User: The target is the Halobacterial output domain-containing protein from Halobacteriales.

Target sequence: MTLEVSVPDPPAQSEGAPGMGYNDVEPPEADASDDYHRDDIEAALAAGAWVDGFEAWAAQTELEESEFRLLERHGLVDGLDFFWDPASEAVAYHAPTLSDDAREALHGNAADVVDAELKSLGEHVSETLSEAYLVREDGRVRFVTEE

Starting antibody Fv, with heavy (HC) and light (LC) chains each numbered sequentially: VH: QVQLVQSGAEVKKPGASVKVSCKASGYTSTIKGISWVRQAPGQGLEWMGVIYNRYKTKYAQKLQGRVTMTTDTSTSTAYMELRSLRSDDTAVYYCARLKHGIMVVWGQGTTVTVSS VL: DIQMTQSPSSLSASVGDRVTITCRASEDIDKYLSWYQQKPGKAPKLLIYAASTLQTGVPSRFSGSGSGTDFTLTISSLQPEDFATYYCQQYYNGYTFGQGTKLEIK

Here is the predicted structure of the unmutated complex.
């Protein structure tokens, strides 16, 4: 069943030191590349990658509209973070965890489903960035940032 | 329409492991929440655990530490691995697709026999 | 863990009879209760979810009722194909099954 909601604005990407990668790893030194492609990724999200990824996710997600609104109210969609991962040579994502308040608004099984679907949204958007908004040229990468 | 097709029957010795597969097929091939349920001969249904979108697992307390559930989204296949097998693990193992916690589609079952 | 207790464990009935099976949860599960039918050698089949909602394709002779801790599955006029084992399952927190009710021909 397709989730039919308006596509929200793209999440703002973190200023300064990027968030943890996929693993709560200490952030790299600020001068060591904490801004690798973050401005370009943010521009690519605005250029269409966010809408494309969100719609791909919405077409197959099993979230109900009320569960999606809960994610929005608790800032969890806005908390999605996207960044270039040199090790995997792709765009990675970080999804925030559900707060205790968000989990209390759901019965136990629903909280697990909502948590998994938020990660699935992050994955669809990062895949869209990597597959449709990334150009690789002999060890260099750039992003499609204009429509 | 989604169908779940499971791997074939297995015969194992105590102490071994078994890994059962569950392939989703149909026009919507993205694998989602999959639960595993087993049924010993002549007994009722016993929930084993669930995996949601390859990220979130929850296992029955009885099986915690012996079971691992994974998915491979590229092949739309879920896996259940049960380790340190005992004779009382002899059962038919089912996968089921979850939708909002409801087991809406079931696989055909995989018989696992654990004997000396 | 939420325990689910079914009554009766087994039942003999004739074609045309009205049959009632009950399921009790150890704590309030709201309406998060499903019913499954299983025939020998076959996978279970979903009949009812959300306590009272019939799954698509399930005959209208099946009905479900209840909320909180006490739930009932009713078959209004038993047919030959209804002889099976029936399971309730809570899906409020965890996925606990009742022990089953075997419905046999008299």
């Amino acid at each position: 069943m397709t989730l039919e909601v308006s596509v929200p604005d793209p999440p703002a990407q973190s200023e300064g030191a990027p968030g943890m990668g996929y693993n709560d790893v200490e952030p790299p030194e600020a001068d060591a590349s904490d801004d690798y492609h973050r401005d370009d990724i943010e521009a690519a999200l605005a250029a269409g990658a966010w809408v494309d990824g969100f719609e791909a996710w919405a077409a197959q997600t099993e979230l109900e509209e009320s569960e999606f609104r809960l994610l929005e109210r608790h800032g969890l969609v806005d908390g999605l973070d996207f960044f270039w991962d040199p090790a995997s040579e792709a765009v990675a994502y970080h999804a925030p965890t559900l707060s205790d308040d968000a989990r209390e608004a759901l019965h136990g099984n629903a909280a697990d489903v909502v948590d998994a679907e938020l990660k699935s949204l992050g994955e669809h958007v990062s895949e869209t960035l990597s597959e449709a908004y990334l150009v690789r040229e002999d060890g260099r990468v750039r992003f499609v940032t204009e429509e | 329409q989604v169908q779940l097709v499971q791997s074939g029957a297995e015969v194992k010795k105590p102490g071994a492991s078994v890994k059962v597969s569950c392939k989703a097929s149909g026009y919507t091939s993205t694998i989602k929440g999959i639960s595993w349920v087993r049924q010993a001969p002549g007994q009722g249904l016993e929930w084993m655990g669930v995996i949601y979108n390859r990220y979130k697992t929850k296992y029955a307390q009885k099986l915690q530490g012996r079971v691992t559930m994974t998915t491979d989204t590229s092949t739309s296949t879920a896996y259940m691995e049960l380790r340190s097998l005992r004779s009382d693990d002899t059962a038919v193992y089912y996968c089921a697709r979850l939708k909002h916690g409801i087991m809406v589609v079931w696989g055909q079952g995989t018989t696992v026999t654990v004997s000396s | 863990d939420i325990q689910m207790t079914q009554s009766p464990s087994s039942l003999s009935a004739s074609v045309g009879d009205r049959v009632t099976i009950t399921c009790r949860a150890s704590e309030d599960i709201d309406k998060y209760l499903s019913w499954y039918q299983q025939k020998p050698g076959k996978a279970p089949k979903l009949l009812i979810y959300a306590a009272s909602t019939l799954q698509t394709g399930v005959p209208s002779r099946f009905s479900g009722s209840g909320s909180g801790t006490d739930f009932t599955l009713t078959i209004s006029s038993l047919q030959p194909e209804d002889f099976a084992t029936y399971y309730c399952q809570q899906y409020y927190n965890g996925y606990t099954f009742g022990q089953g009710t075997k419905l046999e021909i008299k």

Model: All structures and binding effects discussed here are computed, not measured.

User: HC Tyr55 hydrogen-bonds to target Tyr93 and Glu123, while LC Tyr92 contacts target His107 and Asn109. Will HC Y55W with LC Y92L let the binder engage the target more strongly?

Model: No, predicted engagement is far weaker, and no reliable pose emerges. Losing the Tyr55 hydroxyl may matter, but the two mutations cannot be separated.

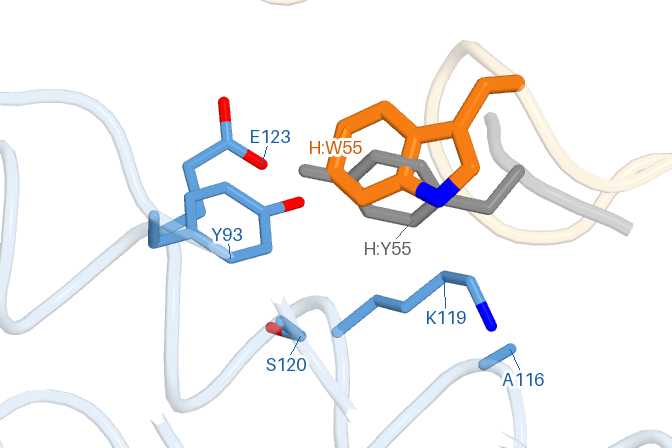
HC Y55W overlaid on the earlier pose near target Tyr93, Lys119 and Glu123, with the old side chain gray, the new one orange and target residues blue. The close-ups each come from a single predicted structure, whose polar contacts are dashed; the description keeps to bonds found in a majority of the models.

User: HC His100 rests against target Glu62 and hydrogen-bonds to its backbone. Can H100G be regarded as beneficial?

Model: No, it is predicted to be highly detrimental. The binder's placement becomes uncertain, plausibly because glycine removes those contacts and loosens CDR-H3.

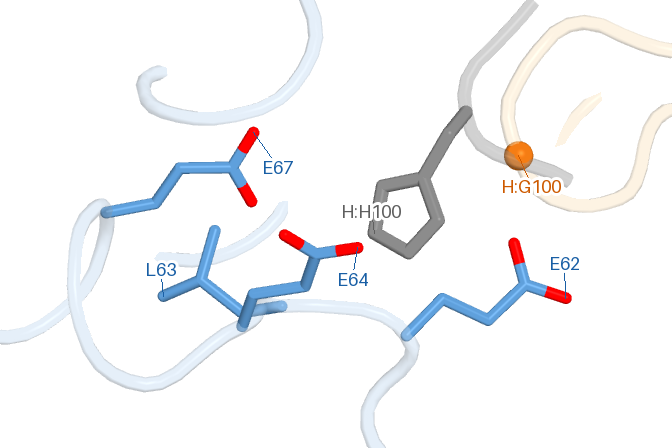
HC H100G beside target Glu62, Leu63, Glu64 and Glu67.

User: LC Tyr32 lies against target His107. Does Y32A reduce affinity?

Model: Yes, predicted affinity drops sharply, with no dependable pose. Alanine probably cannot replace the broad aromatic surface that meets the histidine.

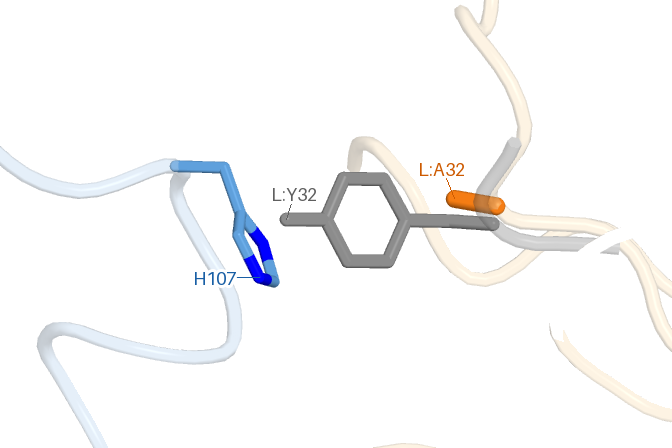
LC Y32A overlaid on the earlier pose beside target His107.

User: HC Asn53 hydrogen-bonds to target Glu117, and LC Asn93 touches target Gly108. Where does HC N53D with LC N93H land relative to the reference, the best design so far?

Model: Far below it in the predictions, without a settled pose. Aspartate may repel Glu117, though the histidine could also contribute.

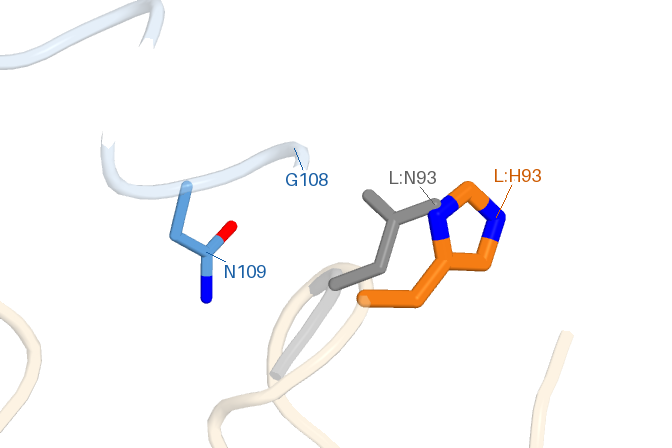
LC N93H overlaid on the earlier pose near target Gly108 and Asn109.

User: Will HC N53E with HC Y55W, replacing the hydrogen-bond partners of target Glu117, Tyr93 and Glu123, strengthen engagement?

Model: No, weaker engagement is expected, and the pose is unresolved. An acid near Glu117 and a bulkier ring at HC 55 are both plausible causes.

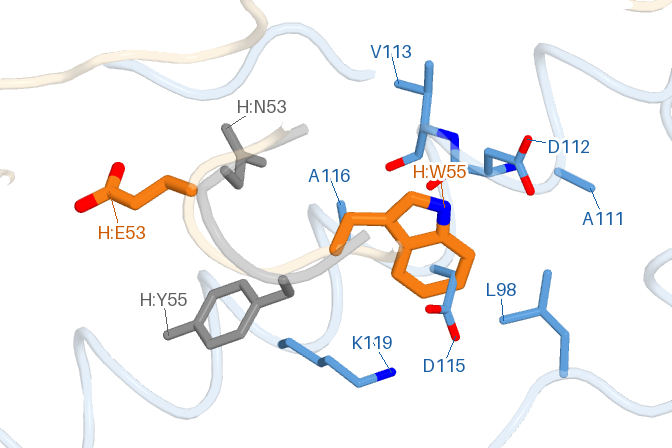
HC N53E and Y55W overlaid on the earlier pose, with target Asp112, Asp115, Ala116 and Lys119.

User: HC Tyr52 covers target Asp112, Val113 and Ala116, and LC Tyr95 touches target Asn109. Is HC Y52R with LC Y95E beneficial?

Model: No, it is computed to be very harmful, leaving no trustworthy pose. Both mutations swap a ring for a charged group, which probably fits these surfaces poorly.

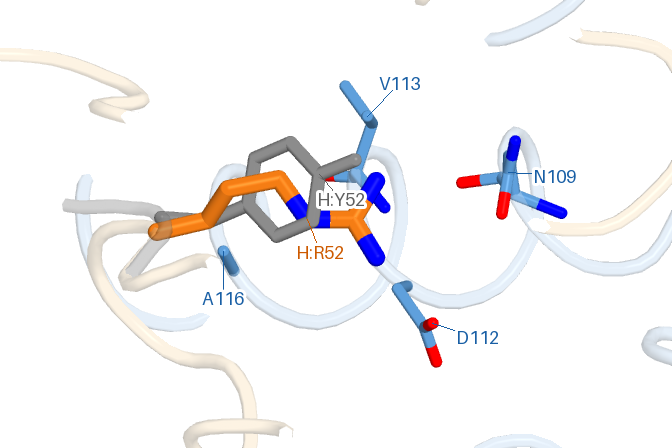
HC Y52R overlaid on the earlier pose near target Asp112, Val113 and Ala116.

User: HC Arg97 forms a salt bridge with target Glu62, and LC Tyr32 meets target His107. Does HC R97H with LC Y32R reduce affinity?

Model: Yes, modelled affinity falls steeply, and the binder cannot be placed reliably. Losing Tyr32 may suffice, as with alanine, and histidine is unlikely to preserve the salt bridge.

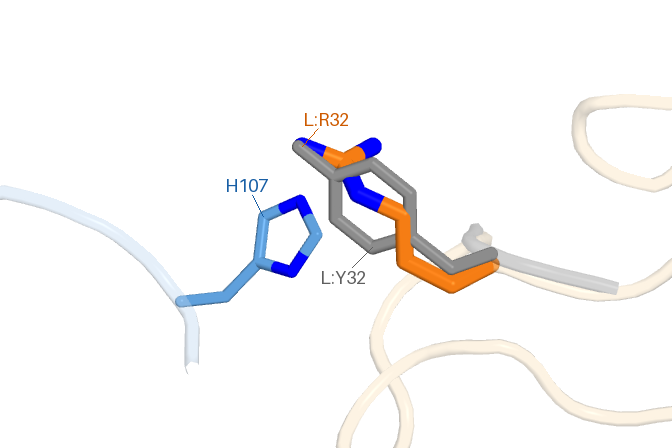
LC Y32R overlaid on the earlier pose beside target His107.

User: Where does HC H100R, replacing the histidine that contacts target Glu62, land relative to the reference?

Model: Above it in predicted binding, so it becomes the reference. Arg100 lies along target Glu64 and forms a salt bridge with it. A long, positive side chain appears to suit this acidic loop, to which glycine offers little.

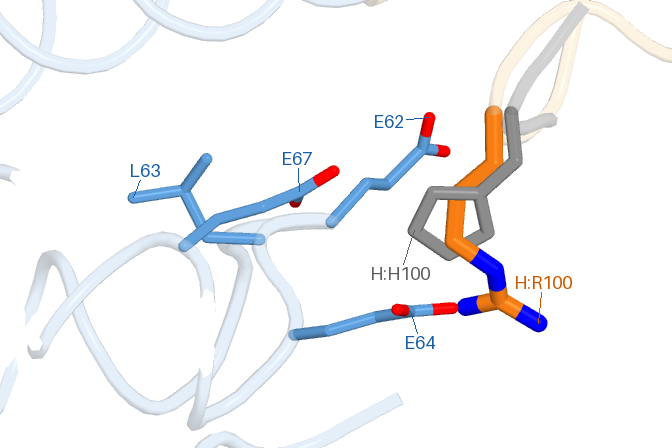
HC H100R beside target Glu62, Leu63, Glu64 and Glu67.

User: HC Arg54 forms a salt bridge with target Glu123, while HC Lys99 only grazes target Glu62. Will R54A with K99V make engagement stronger?

Model: Yes, stronger engagement is predicted, and both mutations carry forward. Ala54 makes no lasting contact, and Val99 still just brushes Glu62. HC Lys32 gains a hydrogen bond to the target Gln60 backbone, and HC Lys56 reaches target Ala116. HC Tyr55 now touches target Ser120 but loses its bond to Glu123. These mixed changes do not clearly explain the gain.

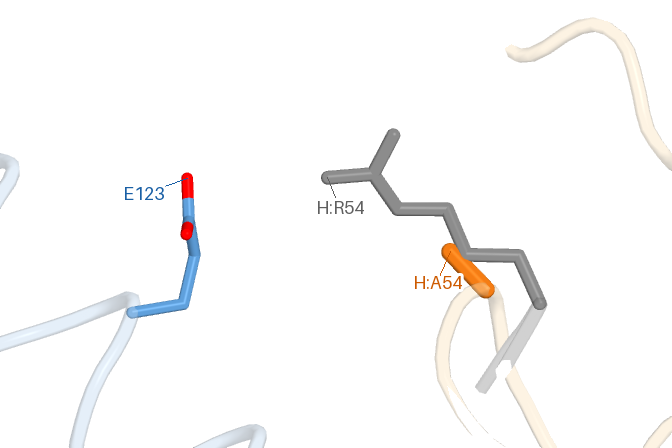
HC R54A beside target Glu123.

User: HC Lys56 forms salt bridges with target Asp112 and Asp115 and touches Ala116, but sits near the target's positive Arg103. Can K56I be considered beneficial?

Model: No, it is predicted to be detrimental. Ile56 finds no stable contact, and the recently gained Gln60 backbone and Ser120 contacts disappear. It seems to surrender the salt bridges without compensating packing.

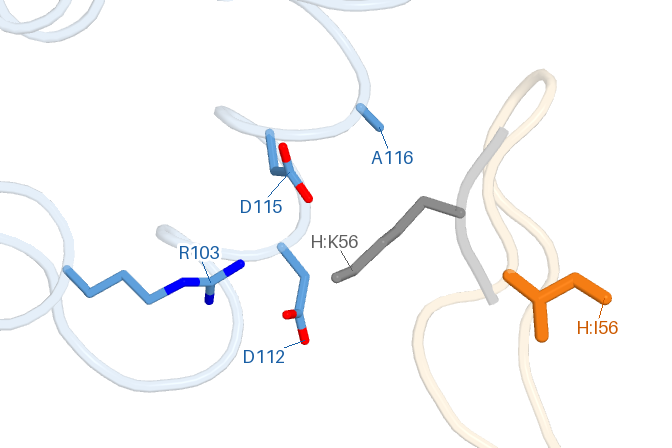
HC K56I near target Arg103, Asp112, Asp115 and Ala116.

User: HC Tyr52 now rests on target Asp112 and Val113, and the LC Gly94 backbone hydrogen-bonds to target Asn109. Does HC Y52P with LC G94F lower affinity?

Model: Yes, computed affinity is much lower. Phe94 keeps the backbone bond, but Pro52 touches only Asp112. The binder shifts and, despite some new contacts, HC Lys32 loses its bonds to target Gln60 and Glu117. Either a proline-distorted loop or the added phenylalanine bulk could be responsible.

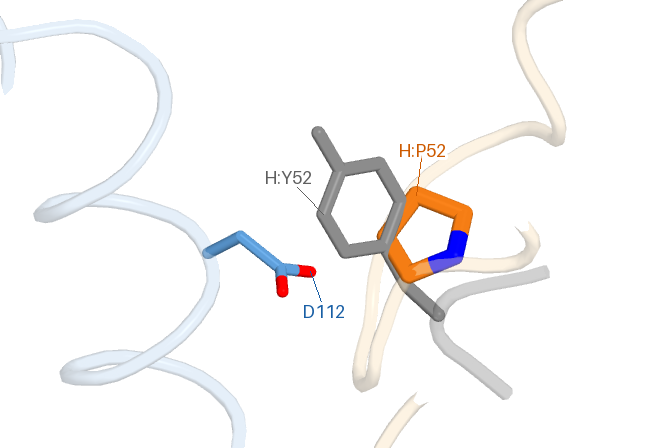
HC Y52P beside target Asp112, with the old binder overlaid on the new pose.

User: HC Thr30 has no persistent target contact, and HC Lys56 pairs with target Asp112 and Asp115. Where does T30D with K56L land?

Model: Above the reference in the predictions, and both mutations are kept. Asp30 makes no steady contact, while Leu56 settles against target Asp112, Val113 and Ala116. HC Tyr52 gains a hydrogen bond to target Glu117, and HC Tyr55 regains one to target Tyr93. Isoleucine also removes the charge near Arg103, so leucine's shape is the likelier explanation, although Asp30 may contribute.

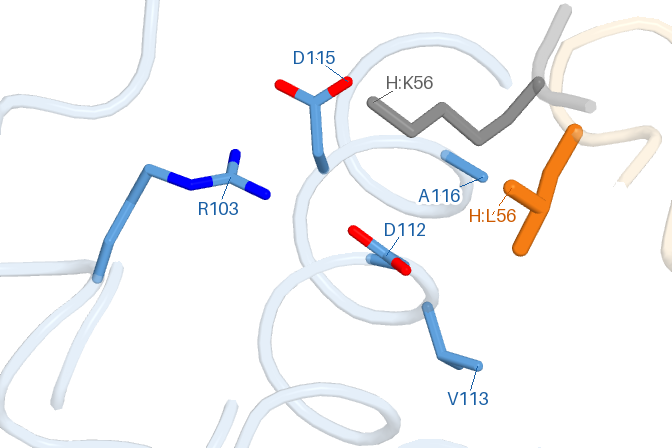
HC K56L near target Arg103, Asp112, Val113, Asp115 and Ala116.

User: HC Tyr52 now contacts target Val113, Ala116 and Glu117, and LC Tyr32 still meets target His107. Will HC Y52K with LC Y32S tighten engagement?

Model: No, it is expected to be far weaker, with no convincing pose. Any attraction between lysine and Glu117 apparently cannot offset the loss of two rings.

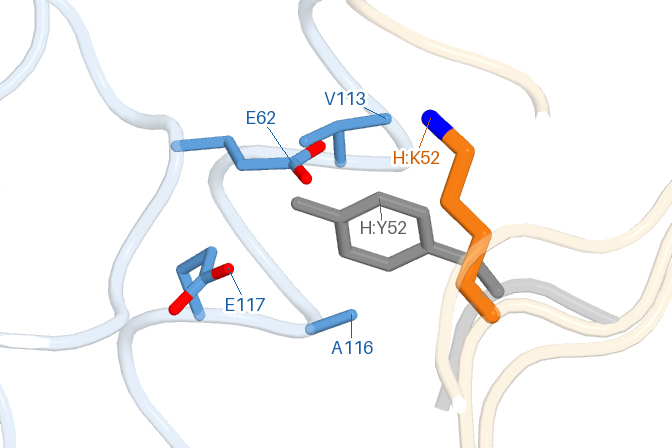
HC Y52K overlaid on the earlier pose near target Glu62, Val113, Ala116 and Glu117.

User: HC Ser29 skims target Gln60, and HC Leu56 sits on target Asp112, Val113 and Ala116. Is S29E with L56Y beneficial?

Model: No, it is modelled as strongly detrimental. Glu29 holds no contact, and Tyr56 hydrogen-bonds to Asp112 but leaves Val113 and Ala116. HC Tyr55 also loses touch with Ala116. Tyrosine may be too large here, and another acid may be unwelcome on this acidic target.

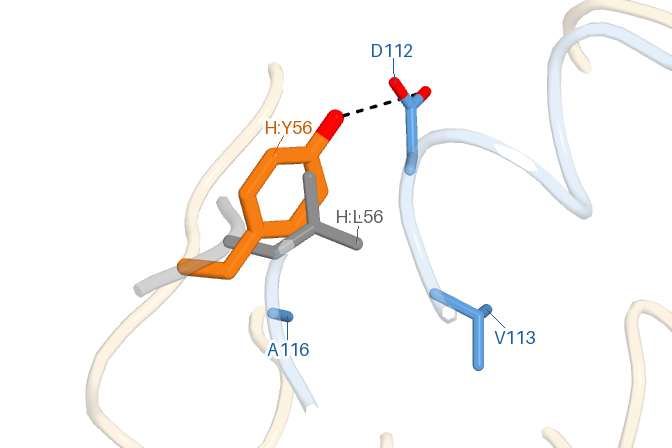
HC L56Y beside target Asp112, Val113 and Ala116.

User: HC Thr28 makes no regular contact, while HC Leu56 covers that same target patch. Does T28N with L56V reduce affinity?

Model: Yes, predicted affinity declines. Asn28 stays unengaged, and Val56 touches target Asp112, Asp115 and Ala116 but misses Val113. LC Tyr95 gains a hydrogen bond to target Asn109, but HC Tyr52 and Tyr55 lose theirs to target Glu117 and Tyr93. Valine, like isoleucine, branches near the backbone and may fit less well than leucine, though T28N is not ruled out.

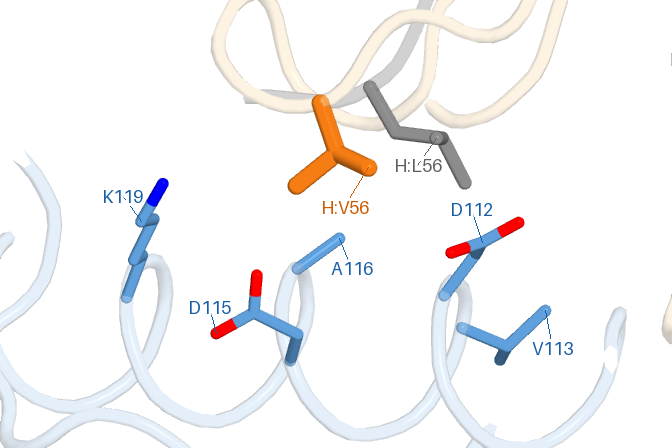
HC L56V near target Asp112, Val113, Asp115 and Ala116.

User: Which design is best overall, and what does this target want from a binder?

Model: The design carrying HC T30D, R54A, K56L, K99V and H100R is predicted to bind far better than the start, with a confidently modelled interface.

Its sequence: VH: QVQLVQSGAEVKKPGASVKVSCKASGYTSDIKGISWVRQAPGQGLEWMGVIYNAYLTKYAQKLQGRVTMTTDTSTSTAYMELRSLRSDDTAVYYCARLVRGIMVVWGQGTTVTVSS VL: DIQMTQSPSSLSASVGDRVTITCRASEDIDKYLSWYQQKPGKAPKLLIYAASTLQTGVPSRFSGSGSGTDFTLTISSLQPEDFATYYCQQYYNGYTFGQGTKLEIK

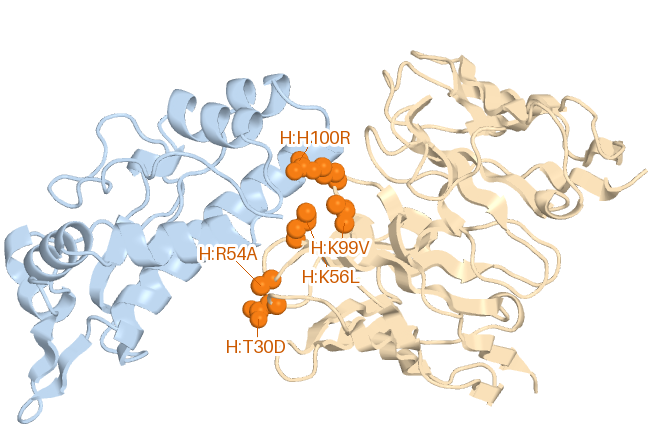
The final complex, with the target pale blue, the binder pale orange and side chains that differ from the start as orange spheres.

The predictions favor positive side chains facing the target's acids: HC Arg97 at Glu62, Arg100 at Glu64, Lys32 at Glu117 and Lys58 at Asp112. Not every salt bridge is needed, since those from HC 54 and 56 are absent from the best design.

Along the target helix from Asp112 to Glu123, they favor tyrosines at HC 52 and 55, which both pack and hydrogen-bond, neutral Asn53, and leucine at HC 56 over target Val113 and Ala116. LC Tyr32 supplies a ring against target His107, while the LC 91 to 95 loop holds target His107 to Asn109 through backbone hydrogen bonds and packing.

Single mutations argue against glycine at HC 100, isoleucine at HC 56 and alanine at LC 32. With less certainty, paired mutations argue against acids at HC 53, valine or tyrosine at HC 56, and replacing the other interface tyrosines.